# Substitutions in a minibinder against a DivIVA domain-containing protein

The target is a bacterial DivIVA domain-containing protein.

Target sequence: MTKKIGLHIGGRRFDVDVEDDFARFLEHEMSKDFNIDGNNDLKLLLHAYVRKIHERYMQEQKIEEITKKLENLE

Starting binder: VSEEELFKHFLYLTRAELLRKIYEELAEEYAEKAKNEKSKKKVKEYVEKSLGYLYKGAKLVPFGISPEEIVRRKKKVLQ

This is the structural model for those sequences.
Amino acid sequence: MTKKIGLHIGGRRFDVDVEDDFARFLEHEMSKDFNIDGNNDLKLLLHAYVRKIHERYMQEQKIEEITKKLENLE
Amino acid sequence: VSEEELFKHFLYLTRAELLRKIYEELAEEYAEKAKNEKSKKKVKEYVEKSLGYLYKGAKLVPFGISPEEIVRRKKKVLQ
Repeated sequence: MTKKIGLHIGGRRFDVDVEDDFARFLEHEMSKDFNIDGNNDLKLLLHAYVRKIHERYMQEQKIEEITKKLENLE
Repeated sequence: VSEEELFKHFLYLTRAELLRKIYEELAEEYAEKAKNEKSKKKVKEYVEKSLGYLYKGAKLVPFGISPEEIVRRKKKVLQ
């Protein structure tokens, strides 16, 4: 089952069709940075995008911790 | 870049984040199995699976540890 999810950005509506399970995750994530029921300007979108990139960059520590655990087994 | 392109990239990163989270959880699960395993053959198998999932996650992320680095570490650990 799919659900239509989207935002108003710059006065335009942008929608995507996503499966229900991902839709719940996506709605939660979008609520962190966006106004779900109102207009979102380009600055807000850019900030959300940069935050996503930064979050991924900071997660490198988790991968390093896992690899160190594996290396220490020898 | 256009507003549409930025939103599409946000959606891509969000989907990749969900998949990466799953792969990281699997990688950690196999690392714990390797830690608790006595058989050297099984330890090597679990380590290989753990690193395989880290590789899949690294391919989804444009930043952070590269897939090539995961391959290098795999060779080091499995020697």

Every structure and every change in binding described here is predicted rather than measured.

## 1. L51F

Problem: Is gain, loss or no change predicted from L51F in the binder's second helix?

Solution: Gain, and this variant becomes the incumbent. Like leucine, Phe51 rests against target Leu70, and its larger ring may cover that nonpolar side chain better. Binder Arg73 also gains a salt bridge to target Glu71 but loses its hydrogen bond to Thr67.

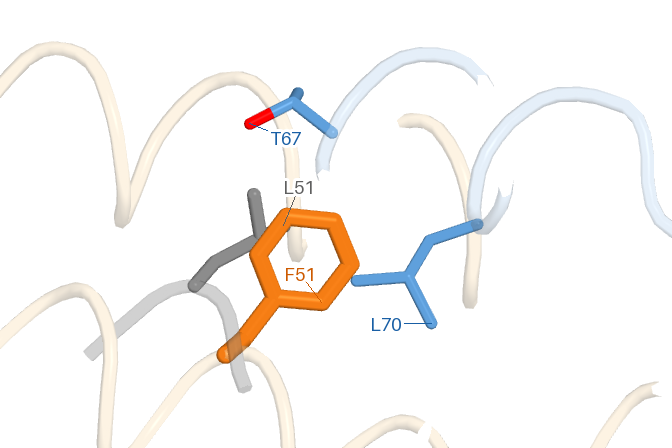
L51F beside target Thr67 and Leu70, with the old side chain gray, the new one orange and target residues blue. Each close-up shows one of several predicted models, with close polar atoms joined by dashes; a bond that most other predictions lack is treated as absent in the text.

## 2. R20K

Problem: Is R20K, in the first helix, harmful or helpful to the modelled complex?

Solution: Neither, so the incumbent stays. Lysine loses arginine's hydrogen bond to target Gln59 but keeps the salt bridge to Glu60, suggesting that either positive side chain serves.

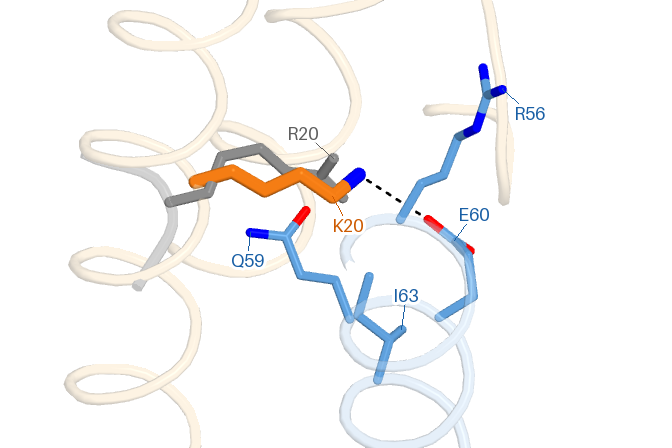
R20K with target Arg56, Gln59, Glu60 and Ile63.

## 3. L6M/E24M

Problem: Does the first-helix pair L6M/E24M hurt predicted binding?

Solution: No, it is essentially unchanged, and neither substitution is kept. Met6 adds target Leu42 and Tyr49 to its Leu45 contact, while Met24 reaches beyond target Lys62 to Gln59 and Ile63. Binder His9 and Leu13 lose contact with target Tyr49, possibly offsetting those additions.

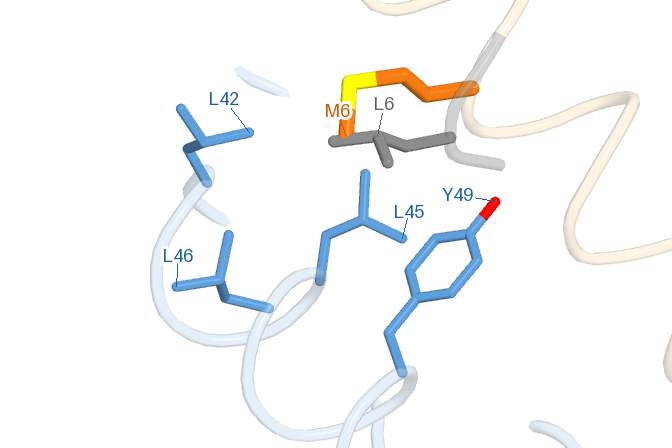
L6M among target Leu42, Leu45, Leu46 and Tyr49.

## 4. E28F

Problem: Would E28F, farther along that helix, make the binder better?

Solution: Probably not; it looks unchanged, and Glu28 stays. Phenylalanine gives up salt bridges to target Lys62 and Lys69 while still touching Ile66, so those bridges seem dispensable.

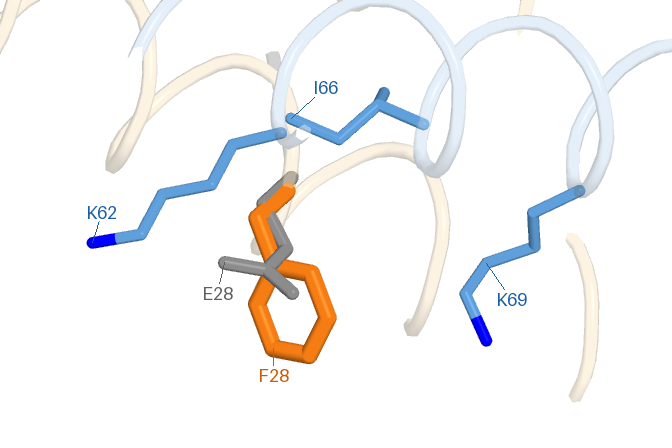
E28F near target Lys62, Ile66 and Lys69.

## 5. R15K

Problem: Should we expect gain, loss or no change from R15K in the first helix?

Solution: No change, so Arg15 remains. Both side chains lie against target Phe22, presumably through the hydrocarbon stems beneath their charged tips.

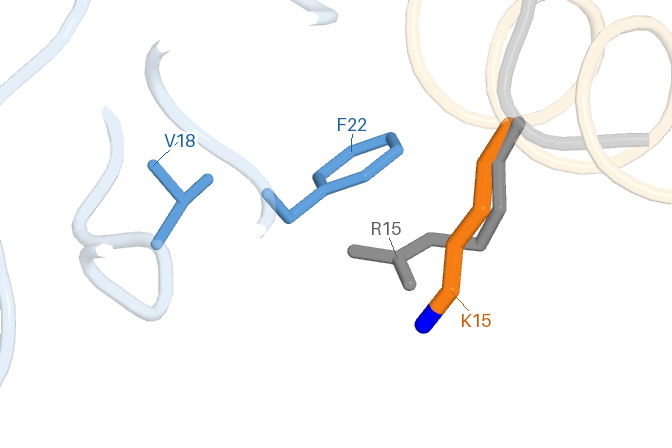
R15K beside target Val18 and Phe22.

## 6. F7S/L11I

Problem: Is F7S/L11I, early in the first helix, helpful or harmful?

Solution: Very harmful in the prediction, and it is rejected. In the incumbent, Phe7 lies across target Gly6, Leu7, Ile9, Phe14 and Met30, while Leu11 meets target Val16 and Leu26. The variant cannot be placed reliably on the target. Trading a broad ring for small, polar serine is a plausible cause, although the two substitutions are not separated.

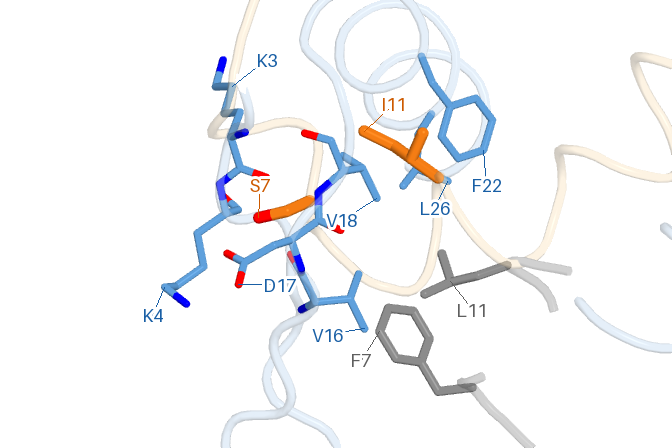
F7S/L11I laid onto the earlier design's pose, near target Val16, Phe22 and Leu26.

## 7. L18A

Problem: Does L18A, midway along the first helix, hurt computed binding?

Solution: No, it stays about level, and the incumbent stands. Alanine keeps target Phe25 within reach but loses Phe22, suggesting that leucine's bulk contributes little.

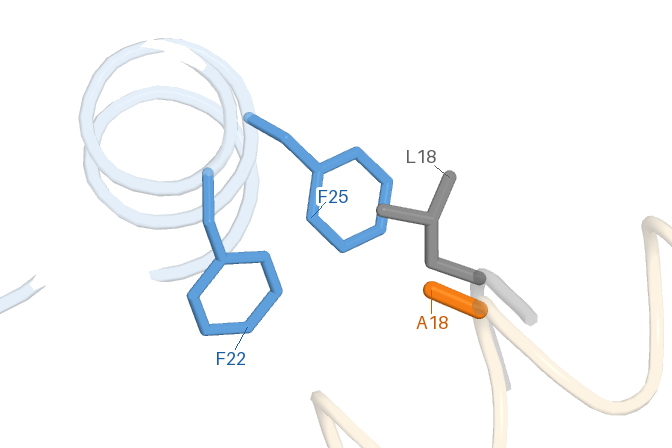
L18A beside target Phe22 and Phe25.

## 8. L11V/E24I

Problem: Would L11V/E24I, both in the first helix, improve the binder?

Solution: Probably, yes, by a large margin, and both are carried forward. Val11 keeps target Val16 and Leu26 and adds Phe22. Where Glu24 touches only target Lys62, Ile24 also meets Gln59 and Ile63. Better nonpolar fit may explain the gain, but neither substitution can claim it alone. Met24 reaches the same partners in variant 3 without net benefit.

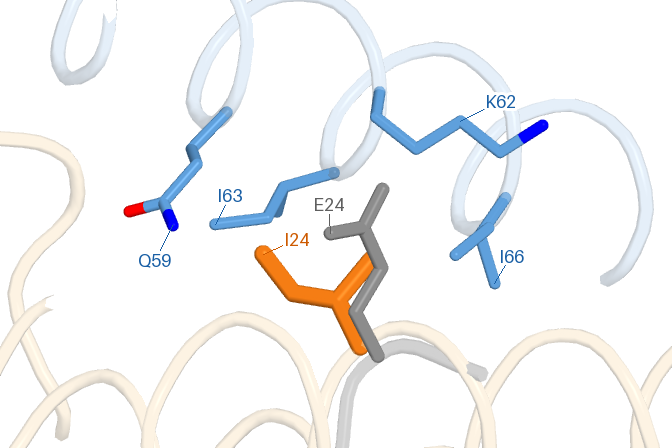
E24I among target Gln59, Lys62, Ile63 and Ile66.

## 9. T14I/R15Q

Problem: Gain, loss or no change from the first-helix neighbours T14I/R15Q?

Solution: A large predicted loss, so both are discarded. Thr14 sits among target Phe22, Phe25, Leu26 and Glu29 and hydrogen-bonds to Lys52. Isoleucine loses that bond and the Phe25 contact, while Gln15 still touches target Phe22 but carries no charge. Extra bulk at 14, lost charge at 15, or both could be responsible.

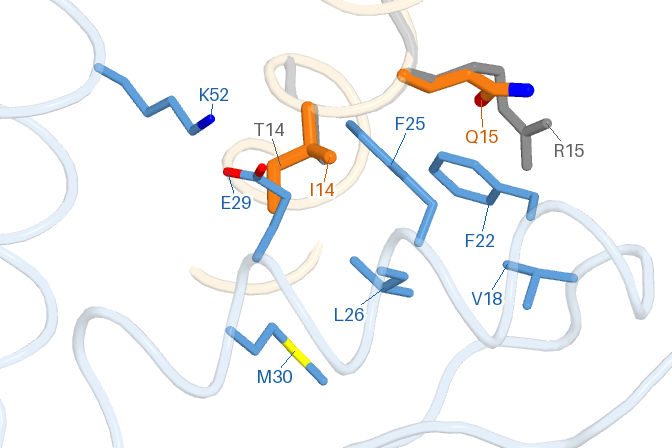
T14I/R15Q with target Phe22, Phe25, Leu26, Glu29 and Lys52.

## 10. L18A

Problem: With Val11 and Ile24 now in the binder, is L18A harmful or helpful?

Solution: Neither; it is again predicted to be roughly neutral and is not kept. Both leucine and alanine touch target Phe25, so a methyl group appears sufficient.

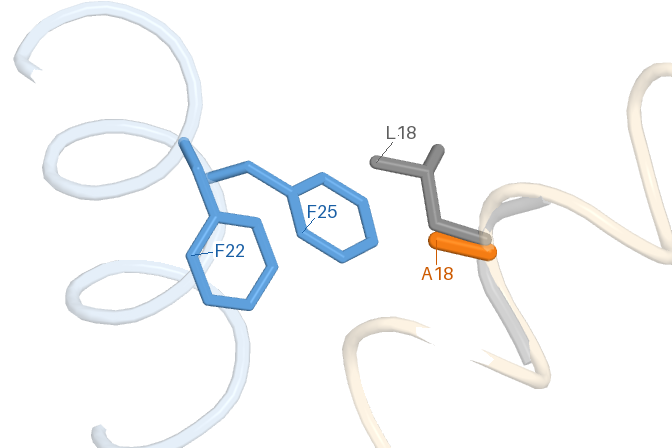
L18A near target Phe22 and Phe25.

## 11. E17L

Problem: Does E17L, in the middle of the first helix, hurt predicted binding?

Solution: No, it helps, and Leu17 joins the incumbent. Glu17 forms a salt bridge with target Lys52 but sits close to the acidic Glu29 and Glu55. Leucine lies along target Glu55, Arg56 and Gln59 and retains the backbone hydrogen bond to Gln59. Relief of repulsion and broader packing probably outweigh the lost bridge.

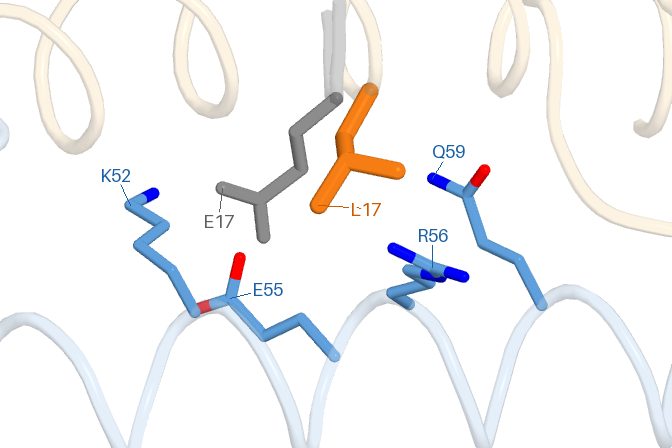
E17L among target Lys52, Glu55, Arg56 and Gln59.

## 12. V1M/L18P

Problem: Would V1M/L18P, at the amino terminus and in the first helix, make a better binder?

Solution: Probably, yes, and this becomes the incumbent. Val1 has no steady partner, and Met1 only grazes target Tyr49. Pro18 keeps target Phe25 and loses Phe22, while binder Phe7 trades target Ile9 for Asp15 and Leu45. Proline usually strains a helix, and these contacts do not clearly explain the gain.

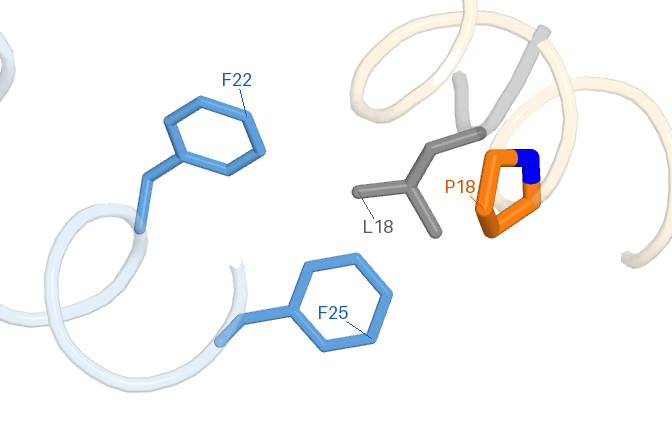
L18P beside target Phe22 and Phe25.

## 13. E28L/F63R

Problem: Is gain, loss or no change computed for E28L/F63R?

Solution: No change, and neither is adopted. Leu28 keeps target Ile66 but sheds both the Lys62 salt bridge and the like-charge approach to Glu65, effects that may cancel. In the binder's loop, Arg63 only brushes target Arg56, against which phenylalanine rests.

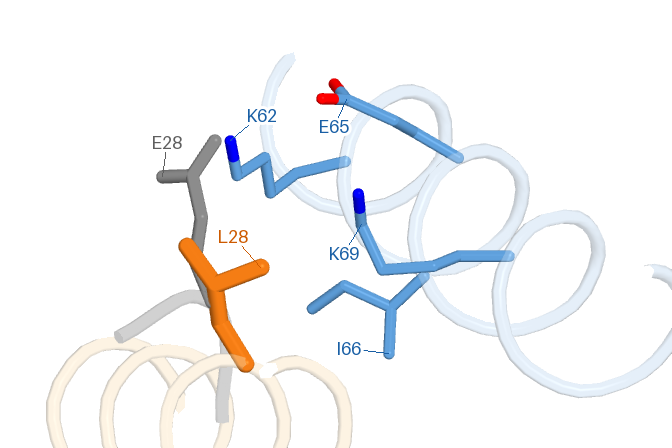
E28L with target Lys62, Glu65, Ile66 and Lys69.

## 14. T14V/F63P

Problem: Does T14V/F63P help or harm the modelled complex?

Solution: It is roughly neutral, so the incumbent holds. Val14 keeps target Phe25, Leu26 and Glu29 and adds Phe22, while Pro63 preserves the loop's contact with target Arg56. Valine resembles threonine in size, hinting that shape matters more here than the hydroxyl.

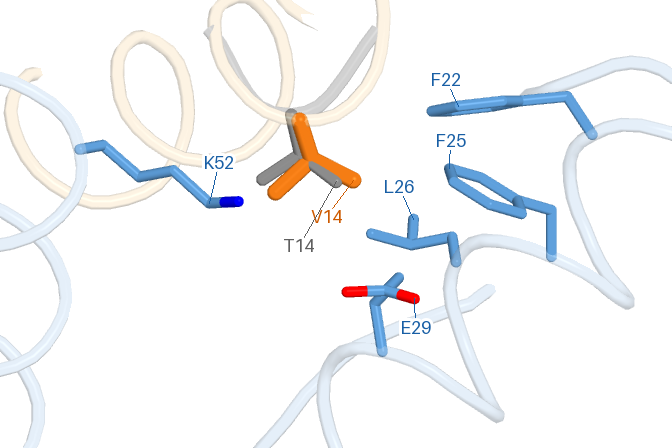
T14V among target Phe22, Phe25, Leu26, Glu29 and Lys52.

## 15. A31Y

Problem: Does A31Y, late in the first helix, weaken predicted binding?

Solution: No, it is about the same, and Ala31 stays. Tyrosine extends from target Leu70 to Lys69 and Leu73, but binder Glu32 loses its salt bridge to Lys69, perhaps cancelling any benefit.

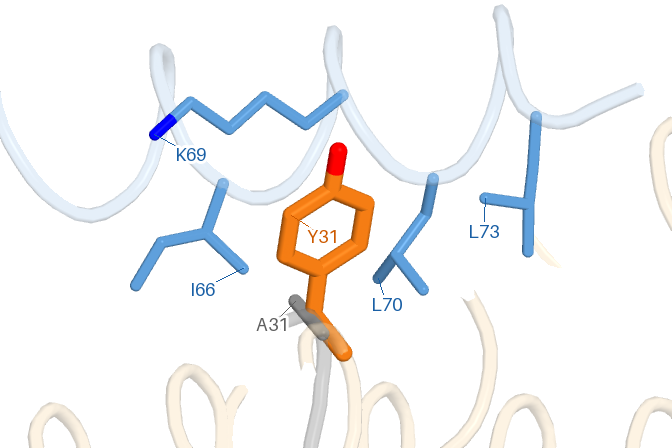
A31Y near target Ile66, Lys69, Leu70 and Leu73.

## 16. L17Q/S50Y

Problem: Would L17Q/S50Y, spanning the first two helices, improve the binder?

Solution: Probably not; it looks worse and is dropped. Gln17 exchanges leucine's packing for hydrogen bonds to target Glu55 and the Lys52 backbone. Tyr50 keeps serine's contact with target Leu70, adds Ile66, and hydrogen-bonds to Thr67 and the Ile63 backbone. The new bonds may not repay the cost of stripping water from polar groups, though either substitution could be at fault.

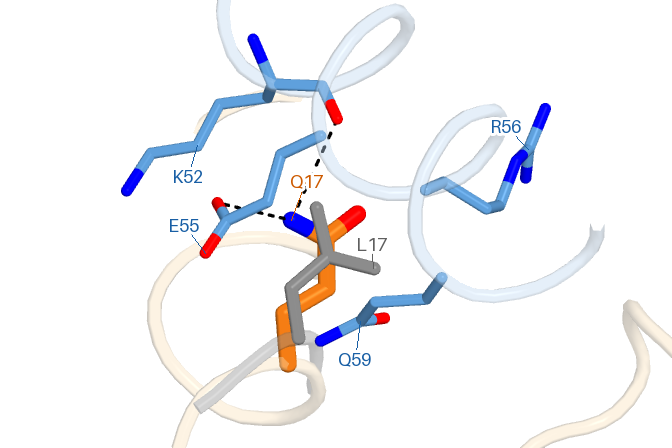
L17Q among target Lys52, Glu55, Arg56 and Gln59.

## 17. E4L/E28Y

Problem: Gain, loss or no change from E4L/E28Y in the first helix?

Solution: No predicted change, so both glutamates remain. Leu4 touches target Phe14 just as glutamate does. Tyr28 stays against target Lys62 and Ile66 without the salt bridge, so neither finds a new partner.

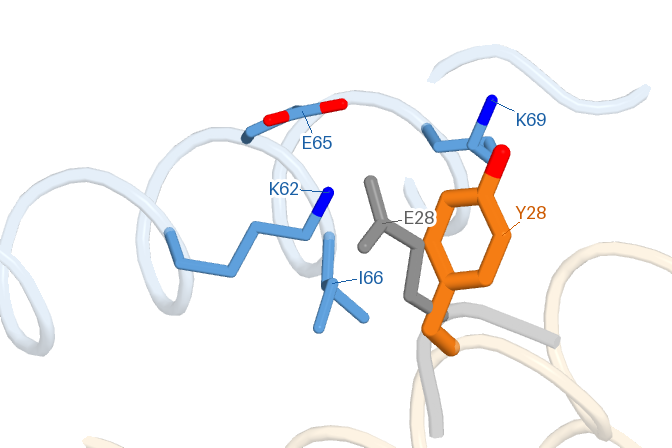
E28Y beside target Lys62, Glu65, Ile66 and Lys69.

## 18. E28D

Problem: Is shortening the acidic side chain with E28D harmful or helpful?

Solution: Neither, by prediction, and the incumbent stays. Asp28 keeps target Lys62 and Ile66, adds a salt bridge to Lys69 and avoids Glu65. Even this tidier charge pairing seems to count for little.

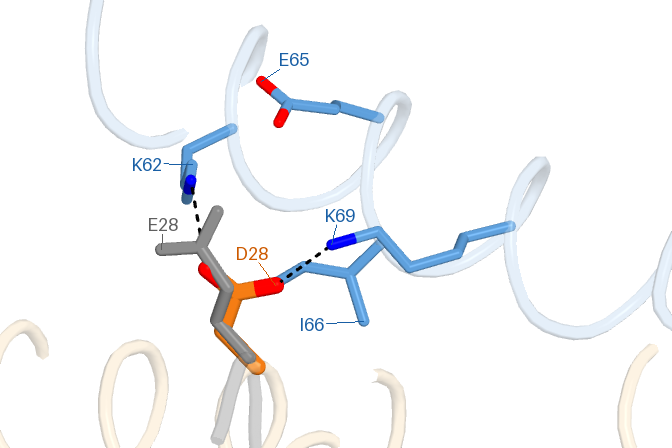
E28D with target Lys62, Glu65, Ile66 and Lys69.

## What this target wants from a binder

The best design is variant 12, which carries V1M/L11V/E17L/L18P/E24I/L51F and is predicted to bind far better than the start.

Final binder: MSEEELFKHFVYLTRALPLRKIYIELAEEYAEKAKNEKSKKKVKEYVEKSFGYLYKGAKLVPFGISPEEIVRRKKKVLQ

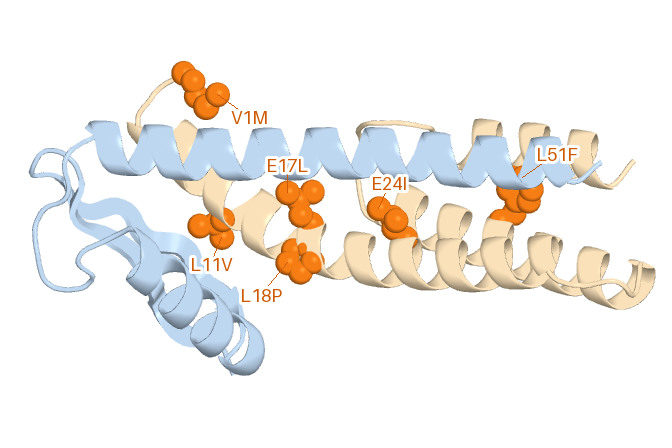
The final complex, with the target pale blue, the binder pale orange and side chains that differ from the start as orange spheres.

The predictions favor a largely nonpolar face along the binder's first helix. Aromatic Phe7 and Phe10 cover a target patch including Leu7, Phe14, Met30, Leu45 and Tyr49, while compact Val11 and Thr14 fit around target Phe22, Phe25 and Leu26. Farther along, leucine is preferred to glutamate at 17, beside target Glu55, and Ile24 meets target Ile63. On the second helix, phenylalanine at 51 suits target Leu70. The gains from Val11 with Ile24, and Met1 with Pro18, are supported only as pairs.

Positions 15 and 20 accept either arginine or lysine, and position 28 tolerates acidic, aliphatic and aromatic side chains alike. The combinations to avoid are F7S/L11I, T14I/R15Q and L17Q/S50Y. As far as paired substitutions allow a conclusion, the predictions favor keeping a ring at 7, a small side chain at 14 beside a positive one at 15, and nonpolar packing at 17 over extra hydrogen bonds.